Swapping residues on a nanobody against the resolvase N-terminal domain

Q: What surface of the target does the binder cover?
A: It covers a mixed patch of strand, helix and loop. Greasy side chains lie at its centre, with charged and polar groups around them. The target is the N-terminal domain of a resolvase from Actinomycetes, and the binder is a nanobody. Nothing here has been tested in the lab: the structures and the rankings alike come from a model, so "better" and "worse" mean predicted binding only.

Target sequence: MGLIHAWRMQRLVSDARTAFERGDLTFIAGFDIDTRRRVSMKQIRREIDLIINAVEPIGWECVSVEPFLASVKIDFLRQS
Starting nanobody: QVQLVESGGGLVQAGDSLTLSCAASGRTSDIRISGWFRQHPGKEREFVASIRWSDGSTYYADSVKGRFTISRDDVKNMVYLQMNSLKPEDTAVYYCAAVEMSTYGGTIRLKTYWGQGTQVTVSS

Folding the sequences together gives this model.
Amino acid sequence: MGLIHAWRMQRLVSDARTAFERGDLTFIAGFDIDTRRRVSMKQIRREIDLIINAVEPIGWECVSVEPFLASVKIDFLRQS
Amino acid sequence: QVQLVESGGGLVQAGDSLTLSCAASGRTSDIRISGWFRQHPGKEREFVASIRWSDGSTYYADSVKGRFTISRDDVKNMVYLQMNSLKPEDTAVYYCAAVEMSTYGGTIRLKTYWGQGTQVTVSS
Repeated sequence: MGLIHAWRMQRLVSDARTAFERGDLTFIAGFDIDTRRRVSMKQIRREIDLIINAVEPIGWECVSVEPFLASVKIDFLRQS
Repeated sequence: QVQLVESGGGLVQAGDSLTLSCAASGRTSDIRISGWFRQHPGKEREFVASIRWSDGSTYYADSVKGRFTISRDDVKNMVYLQMNSLKPEDTAVYYCAAVEMSTYGGTIRLKTYWGQGTQVTVSS
């Protein structure tokens, strides 16, 4: 089961495309982990990979993944 | 820390050319991408051009393609914006930007630095 809802993924990709088209040099994505549920590190890594694979083809490069409390922050740098 | 200083702005006529310069000082070895942005009166800052430091690849806003050229002098830590065929709608404050990617405490950090801006005014 994915940690991020399909609607939220579509919105994240739309935001990444908008940021790229307006010329932003960086883009920050992330998701929250529902602490009321048991979530494995394998599921978290899979969600990170899904986001990276959806965002990088737009023109971004993932340069950092940072866990913070019950959320994950993924930093992207404009590739070109 | 990185400091950016723009120069080369001024008042010109439509059709003229102008070159903006951006001098980077401080810890410049961690800069990965530089760019130029501009801000028209009463509007948000908008992207003009960017250049990736690793391979020199460039990207331009549609409104300036074919007229503006971004370039970099890696020895002098300078970034340039050559502006040709200037139009009154190019009138704005132009800002140099640079993104530093550094490691601090084992964590990768991205930080964007901005210059103070240089005014370009294009009269018809």

Q: Which residues meet in the starting design?
A: Numbers run sequentially along each chain as shown. In the binder's CDR1, R32 and I33 lie against the target's L77, and I33 also meets L25 and R78. In CDR2, R52 pairs with the target's E61 and Y59 covers F20, R78 and S80. In CDR3, V99, M101 and L110 line the greasy stretch around L25, T26, V63 and L77, while T107 and I108 meet E66 and S64. This design is the first baseline; each variant below is compared with the best design so far.

Q: What happens with R52->Y + Y59->R, both in CDR2? R52 makes a salt bridge to the target's E61 and hydrogen bonds to the backbone of R78 and Q79; Y59 rests on F20, R78 and S80.
A: This variant ranks worse, so the baseline stays. The model does not place the new side chains reliably. A likely reason is charge: the swap removes the positive partner of E61 and puts a new one near the target's own R78.

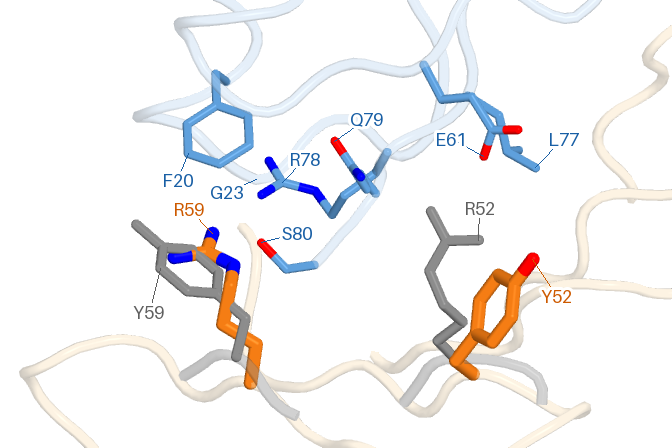
Close-up of R52->Y + Y59->R, with the old side chains gray, the new ones orange and target residues including F20, E61, R78 and S80 blue. These views use one predicted model apiece and draw its polar contacts as dashes; the text counts only contacts that most of the models share.

Q: And R52->T + V99->Q? R52 has the contacts just described, and V99 in CDR3 sits against the target's L25, T26 and L77.
A: The variant ranks far worse and is dropped. Its new contacts cannot be read with confidence. Polar glutamine probably suits the greasy L25 and L77 less well than valine, though the loss of R52 may matter as much.

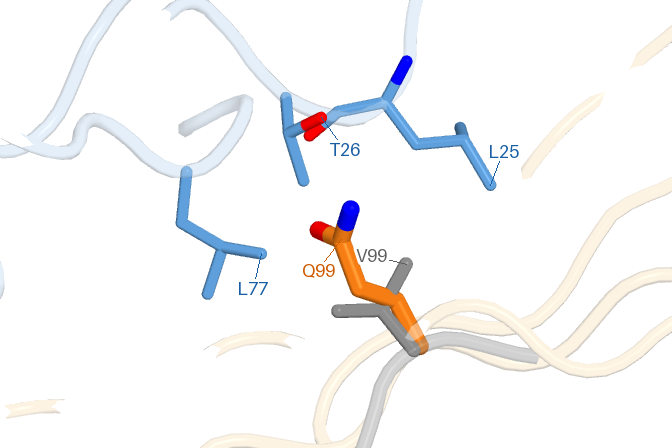
Close-up of V99->Q, with the variant laid onto the earlier design's pose near the target's L25, T26 and L77.

Q: How does L110->K + T112->L fare, with both swaps in CDR3? L110 packs against the target's T26 and V63; T112 has no steady contact with the target.
A: It ranks worse, and the baseline is unchanged. Neither new side chain has a dependable position. Lysine's charge is probably a poor match for V63, where leucine's greasy surface fits.

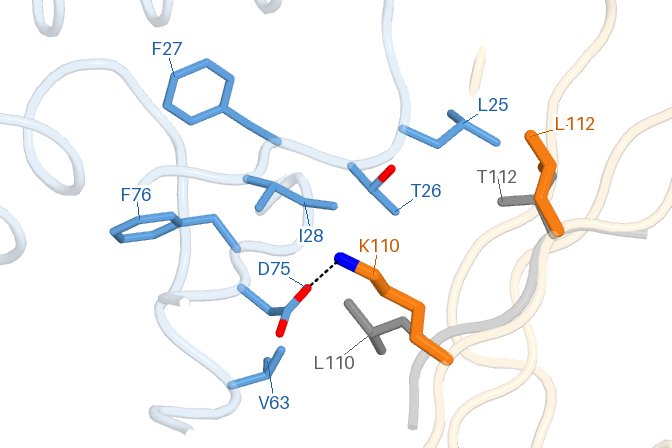
Close-up of L110->K + T112->L beside target residues including L25, T26, V63 and D75.

Q: What of I33->M + R52->G + Y59->F? I33 touches the target's L25, L77 and R78, R52 holds E61, and Y59 covers F20, R78 and S80.
A: Far worse is where this one ranks, so it goes no further. The modelled pose is too uncertain to give new contacts. Glycine has no side chain to reach E61, which may explain part of the drop.

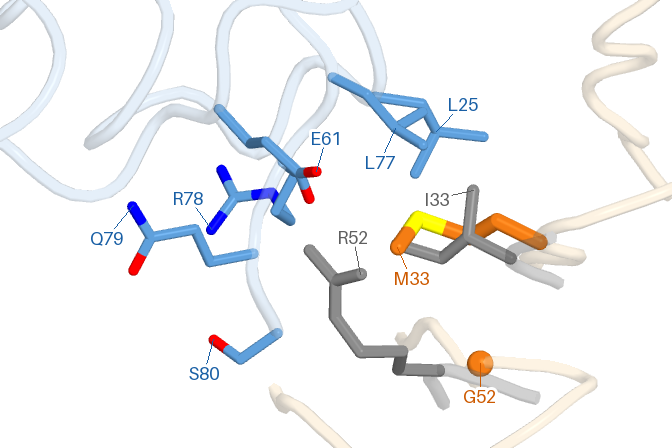
Close-up of I33->M and R52->G near the target's L25, E61, L77, R78, Q79 and S80.

Q: Now D30->G + R52->N + I108->T, one swap in each CDR. D30 has no steady contact, R52 bridges to the target's E61, and I108 sits against S64. What changes?
A: The variant ranks better and becomes the baseline. N52 gives up the salt bridge but keeps a hydrogen bond to the backbone of R78. T108 still packs against S64, and its own backbone now bonds to E66. L110 gains L77. Small, polar threonine plausibly suits this polar spot, but the three swaps came together and none can claim the gain.

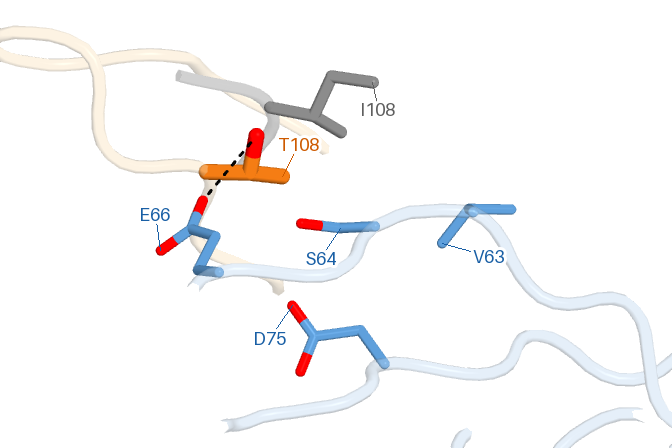
Close-up of I108->T among the target's V63, S64, E66 and D75.

Q: What does I33->L + S57->L + Y59->F do? I33 now meets the target's L25 and R78, S57 only brushes Q79 and S80, and Y59 covers F20, R78 and S80.
A: This variant ranks worse, leaving the baseline in place. L33 keeps only L25, L57 packs on S80, and F59 holds S80 but loses F20 and R78. N52 also loses its bond to R78. The shrunken contact of residue 59 probably contributes.

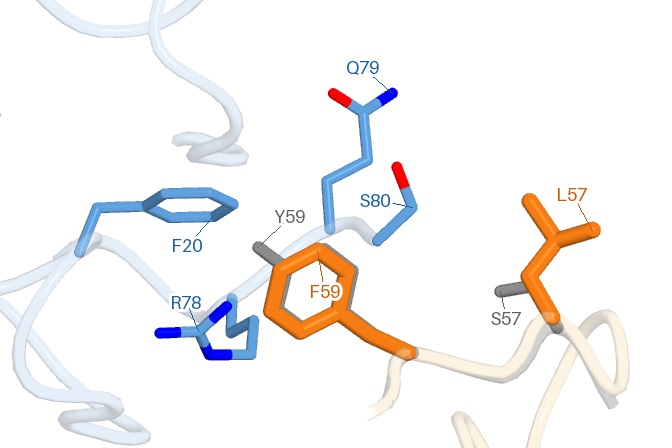
Close-up of S57->L and Y59->F near the target's F20, R78, Q79 and S80.

Q: Does Y59->S + A97->D help? Y59 has the same three partners, and A97 in CDR3 just grazes the target's L25.
A: No, it ranks worse, and the baseline holds. S59 reaches only S80, while D97 grazes L25 as before. The hydrogen bond from N52 to R78 and the contact of T107 with E66 also go. Serine is probably too small to replace tyrosine's broad ring.

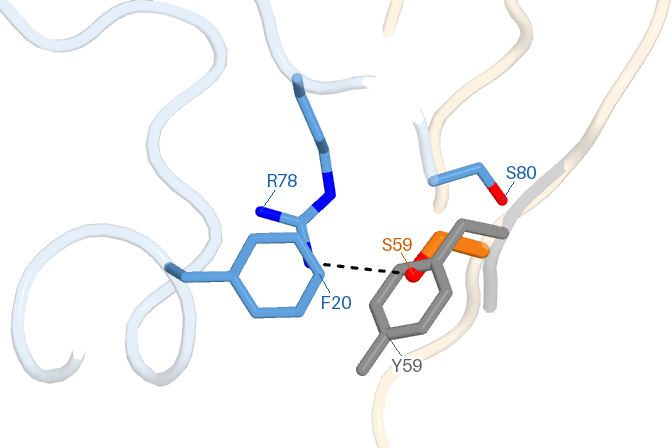
Close-up of Y59->S near the target's F20, R78 and S80.

Q: Consider I33->V + T107->I. I33 lies on the target's L25 and R78, and T107 in CDR3 packs against E66. How does the pair rank?
A: It ranks better and is carried forward as the new baseline. V33 sits on L25 and L77, N52 gains Q79, and Y59 lets go of R78. I107 has only a faint contact with E66. Valine is compact and greasy, which plausibly suits L25 and L77; the contacts do not show what the swap at 107 adds.

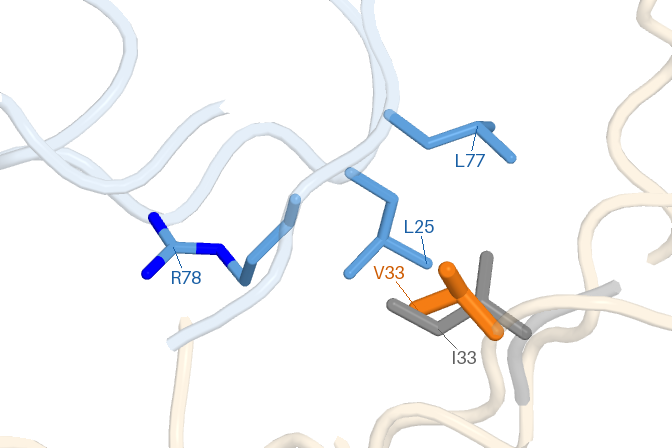
Close-up of I33->V near the target's L25, L77 and R78.

Q: What if arginine returns, as N52->R + M101->Q? N52 bonds to the backbone of the target's R78 and packs on Q79; M101 in CDR3 covers V63.
A: The variant ranks far worse and is set aside. R52 does regain its salt bridge to E61 and keeps both R78 and Q79, but Q101 hardly meets V63. Polar glutamine is probably a weak partner for that greasy residue.

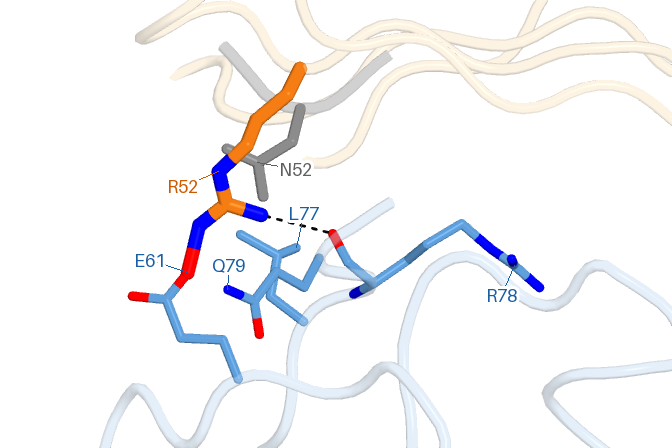
Close-up of N52->R near the target's E61, L77, R78 and Q79.

Q: How about D55->E + V99->I? D55 in CDR2 hydrogen-bonds to the target's Q79, and V99 packs against L25, T26 and L77.
A: It ranks far worse, so the baseline remains. The model gives neither new side chain a firm position. Both swaps keep the chemical character and add size, so crowding is possible, but the contacts cannot confirm it.

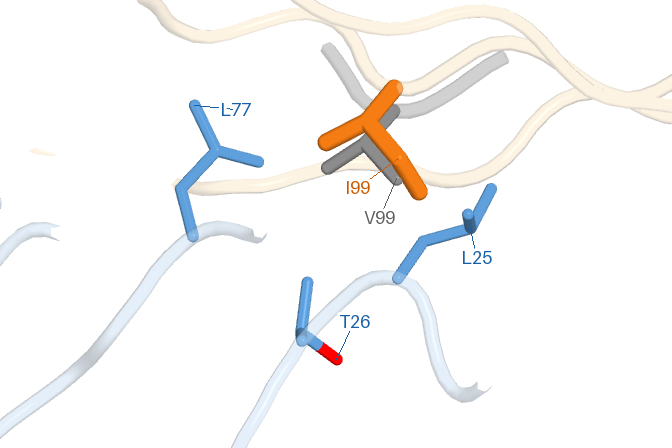
Close-up of V99->I near the target's L25, T26 and L77.

Q: And N52->R + Y104->I? N52 still holds R78 and Q79 on the target, while Y104 in CDR3 has no steady contact.
A: Again the variant ranks far worse and is not kept. R52 forms the salt bridge to E61 and packs on Q79, but its hydrogen bond to R78 is absent. I104 touches nothing steadily either. These contacts do not account for so large a drop.

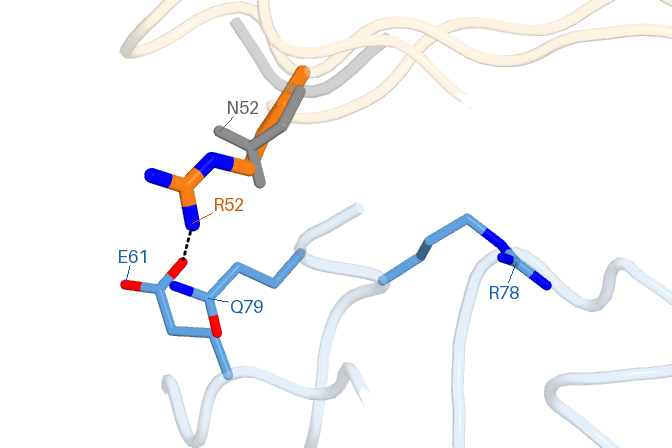
Close-up of N52->R near the target's E61, R78 and Q79.

Q: What does S34->A + M101->Q do? S34 in CDR1 has no steady contact, and M101 covers the target's V63.
A: The variant ranks worse, and the baseline stands. A34 makes no contact, and Q101 only skims V63. N52 gains a bond to the backbone of Q79, and T108's backbone switches its bond from E66 to S64. The weakened greasy contact at V63 is a likely cost.

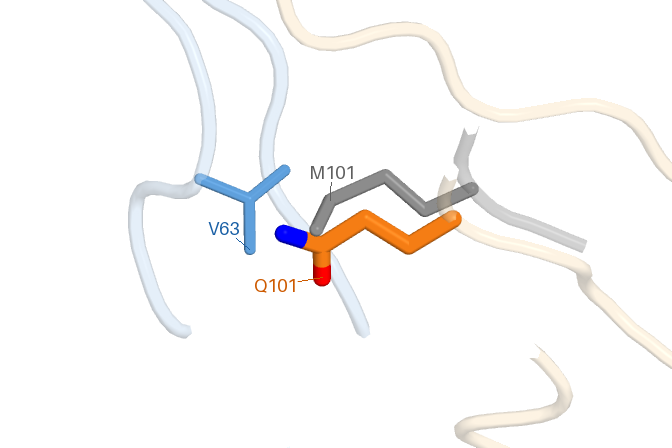
Close-up of M101->Q beside the target's V63.

Q: Try N52->R + D55->S, both in CDR2. N52 bonds to the backbone of R78 and packs on Q79; D55 hydrogen-bonds to Q79. Where does this pair land?
A: It ranks better and takes over as the baseline. R52 bridges to E61, packs on L77 and Q79, and bonds to the backbone of R78. S55 barely meets Q79, but S50 now bonds to R78 and to the backbone of S80. Opposite charges on R52 and E61 plausibly help, though the same bridge also appeared in variants that lost, so it is not sufficient alone.

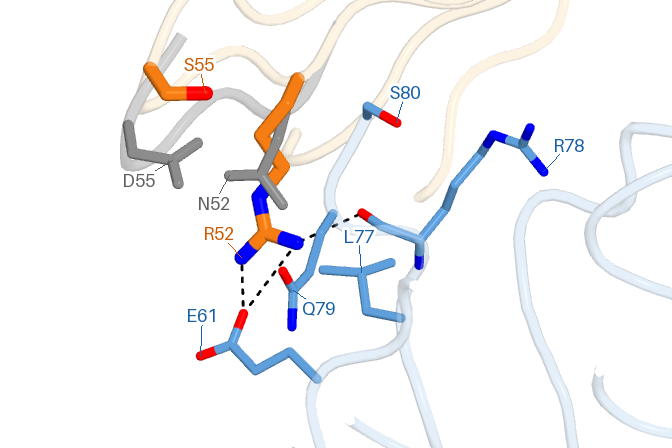
Close-up of N52->R + D55->S near the target's E61, L77, R78, Q79 and S80.

Q: What follows from R32->M + S57->V + T58->N? R32 in CDR1 packs on the target's L77, S57 on S80, and T58 only grazes S80.
A: The variant ranks far worse and is discarded. M32 still covers L77, but V57 and N58 have no steady contact. S50 loses its bonds to R78 and S80, and V33 loses L77. The thinner, less polar contact around S80 is a plausible cause.

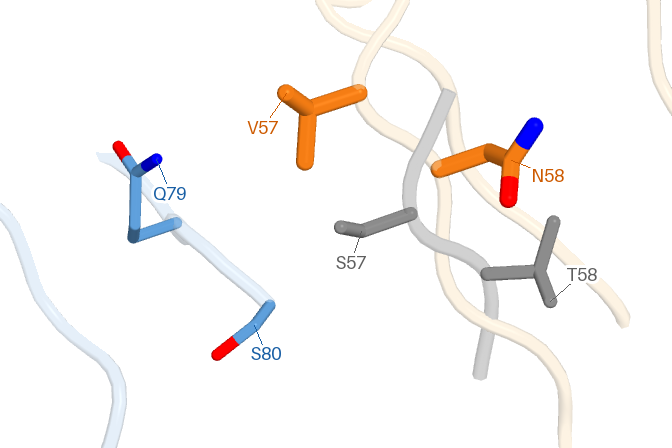
Close-up of S57->V + T58->N near the target's Q79 and S80.

Q: Is G35->D + T108->S any different? G35 in CDR1 has no steady contact, and T108 packs on the target's S64.
A: It ranks far worse, and the baseline is kept. No reliable contacts can be read for either new residue. D35 brings charge and bulk where glycine had neither, a possible source of trouble.

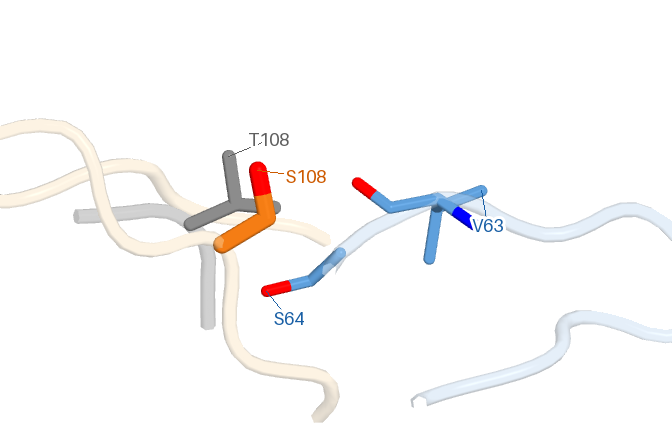
Close-up of T108->S, with the variant laid onto the earlier design's pose near the target's V63 and S64.

Q: Can a larger ring work, as in V33->F + T112->L? V33 packs on the target's L25 and L77, and T112 just brushes T26.
A: The variant ranks far worse, so nothing changes. F33 touches more of the target, namely L25, L77, R78 and S80, and L112 brushes L25. Yet S50 loses its bonds to R78 and S80, and R52 loses L77. Phenylalanine's size may disturb its neighbours.

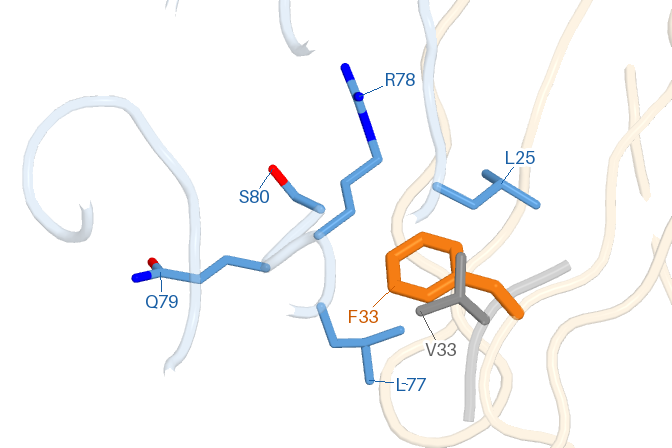
Close-up of V33->F near the target's L25, L77, R78, Q79 and S80.

Q: Last, G35->Y + S57->G + Y59->S. G35 has no steady contact, S57 packs on the target's S80, and Y59 packs on F20 and S80 with a backbone-to-backbone hydrogen bond to S80. What is the result?
A: It ranks worse, and the baseline survives. Y35 reaches L25 and R78, but G57 touches nothing steadily and S59 keeps only S80. Losing tyrosine's ring from F20 probably outweighs what Y35 adds.

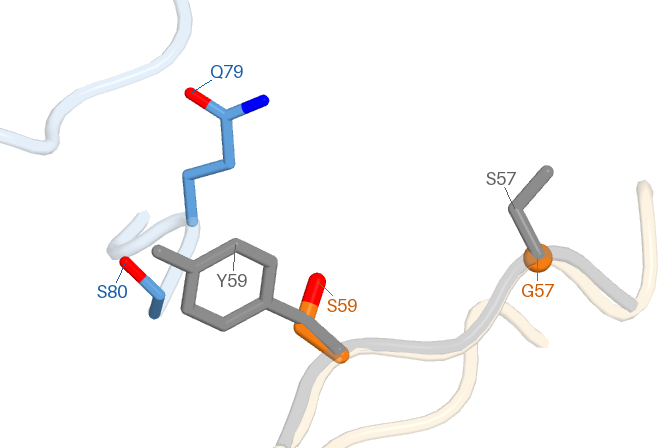
Close-up of S57->G and Y59->S near the target's Q79 and S80, with the old binder laid onto the new pose.

Q: Which design is best overall?
A: The N52->R + D55->S variant is, and it ranks far better than the start. Its net swaps are D30->G, I33->V, D55->S, T107->I and I108->T; position 52 is arginine again. The model is confident of this interface, but whether the design binds is unknown.

Final nanobody: QVQLVESGGGLVQAGDSLTLSCAASGRTSGIRVSGWFRQHPGKEREFVASIRWSSGSTYYADSVKGRFTISRDDVKNMVYLQMNSLKPEDTAVYYCAAVEMSTYGGITRLKTYWGQGTQVTVSS

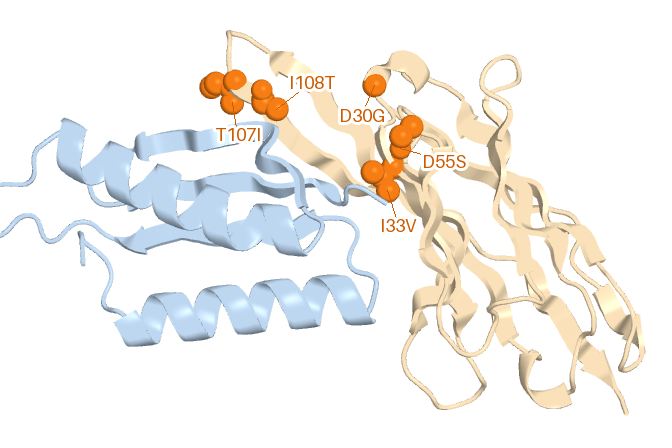
The whole final complex, with the target pale blue, the binder pale orange and the side chains that differ from the start shown as orange spheres.

Q: What does this target want from a binder?
A: The predictions favor a greasy core with polar and charged contacts around it. Most swaps were tried in company, so these lessons are tendencies.

Position 33 favors compact valine against L25 and L77; the variants with methionine, leucine or phenylalanine there all lost. Position 99 favors valine, since both glutamine and isoleucine appeared in variants that ranked far worse. Keep M101 and L110 greasy for V63: glutamine at 101 lost twice, and lysine at 110 lost once.

Position 59 favors tyrosine, whose ring covers F20 and S80. Arginine, phenylalanine and serine all appeared there only in losing variants. Near S80, small polar S57 also looks worth keeping, as leucine, valine and glycine did no better.

Position 52 favors a polar side chain that reaches the backbone of R78. Arginine adds a salt bridge to E61, but its value seems to depend on its surroundings: it won beside S55 and lost in two other pairings. Threonine at 108 suits the polar edge by S64.

Avoid placing polar groups against L25, V63 and L77, or adding bulk at position 33 merely to gain contacts. Leave G35 alone too, since aspartate and tyrosine there both came with losses.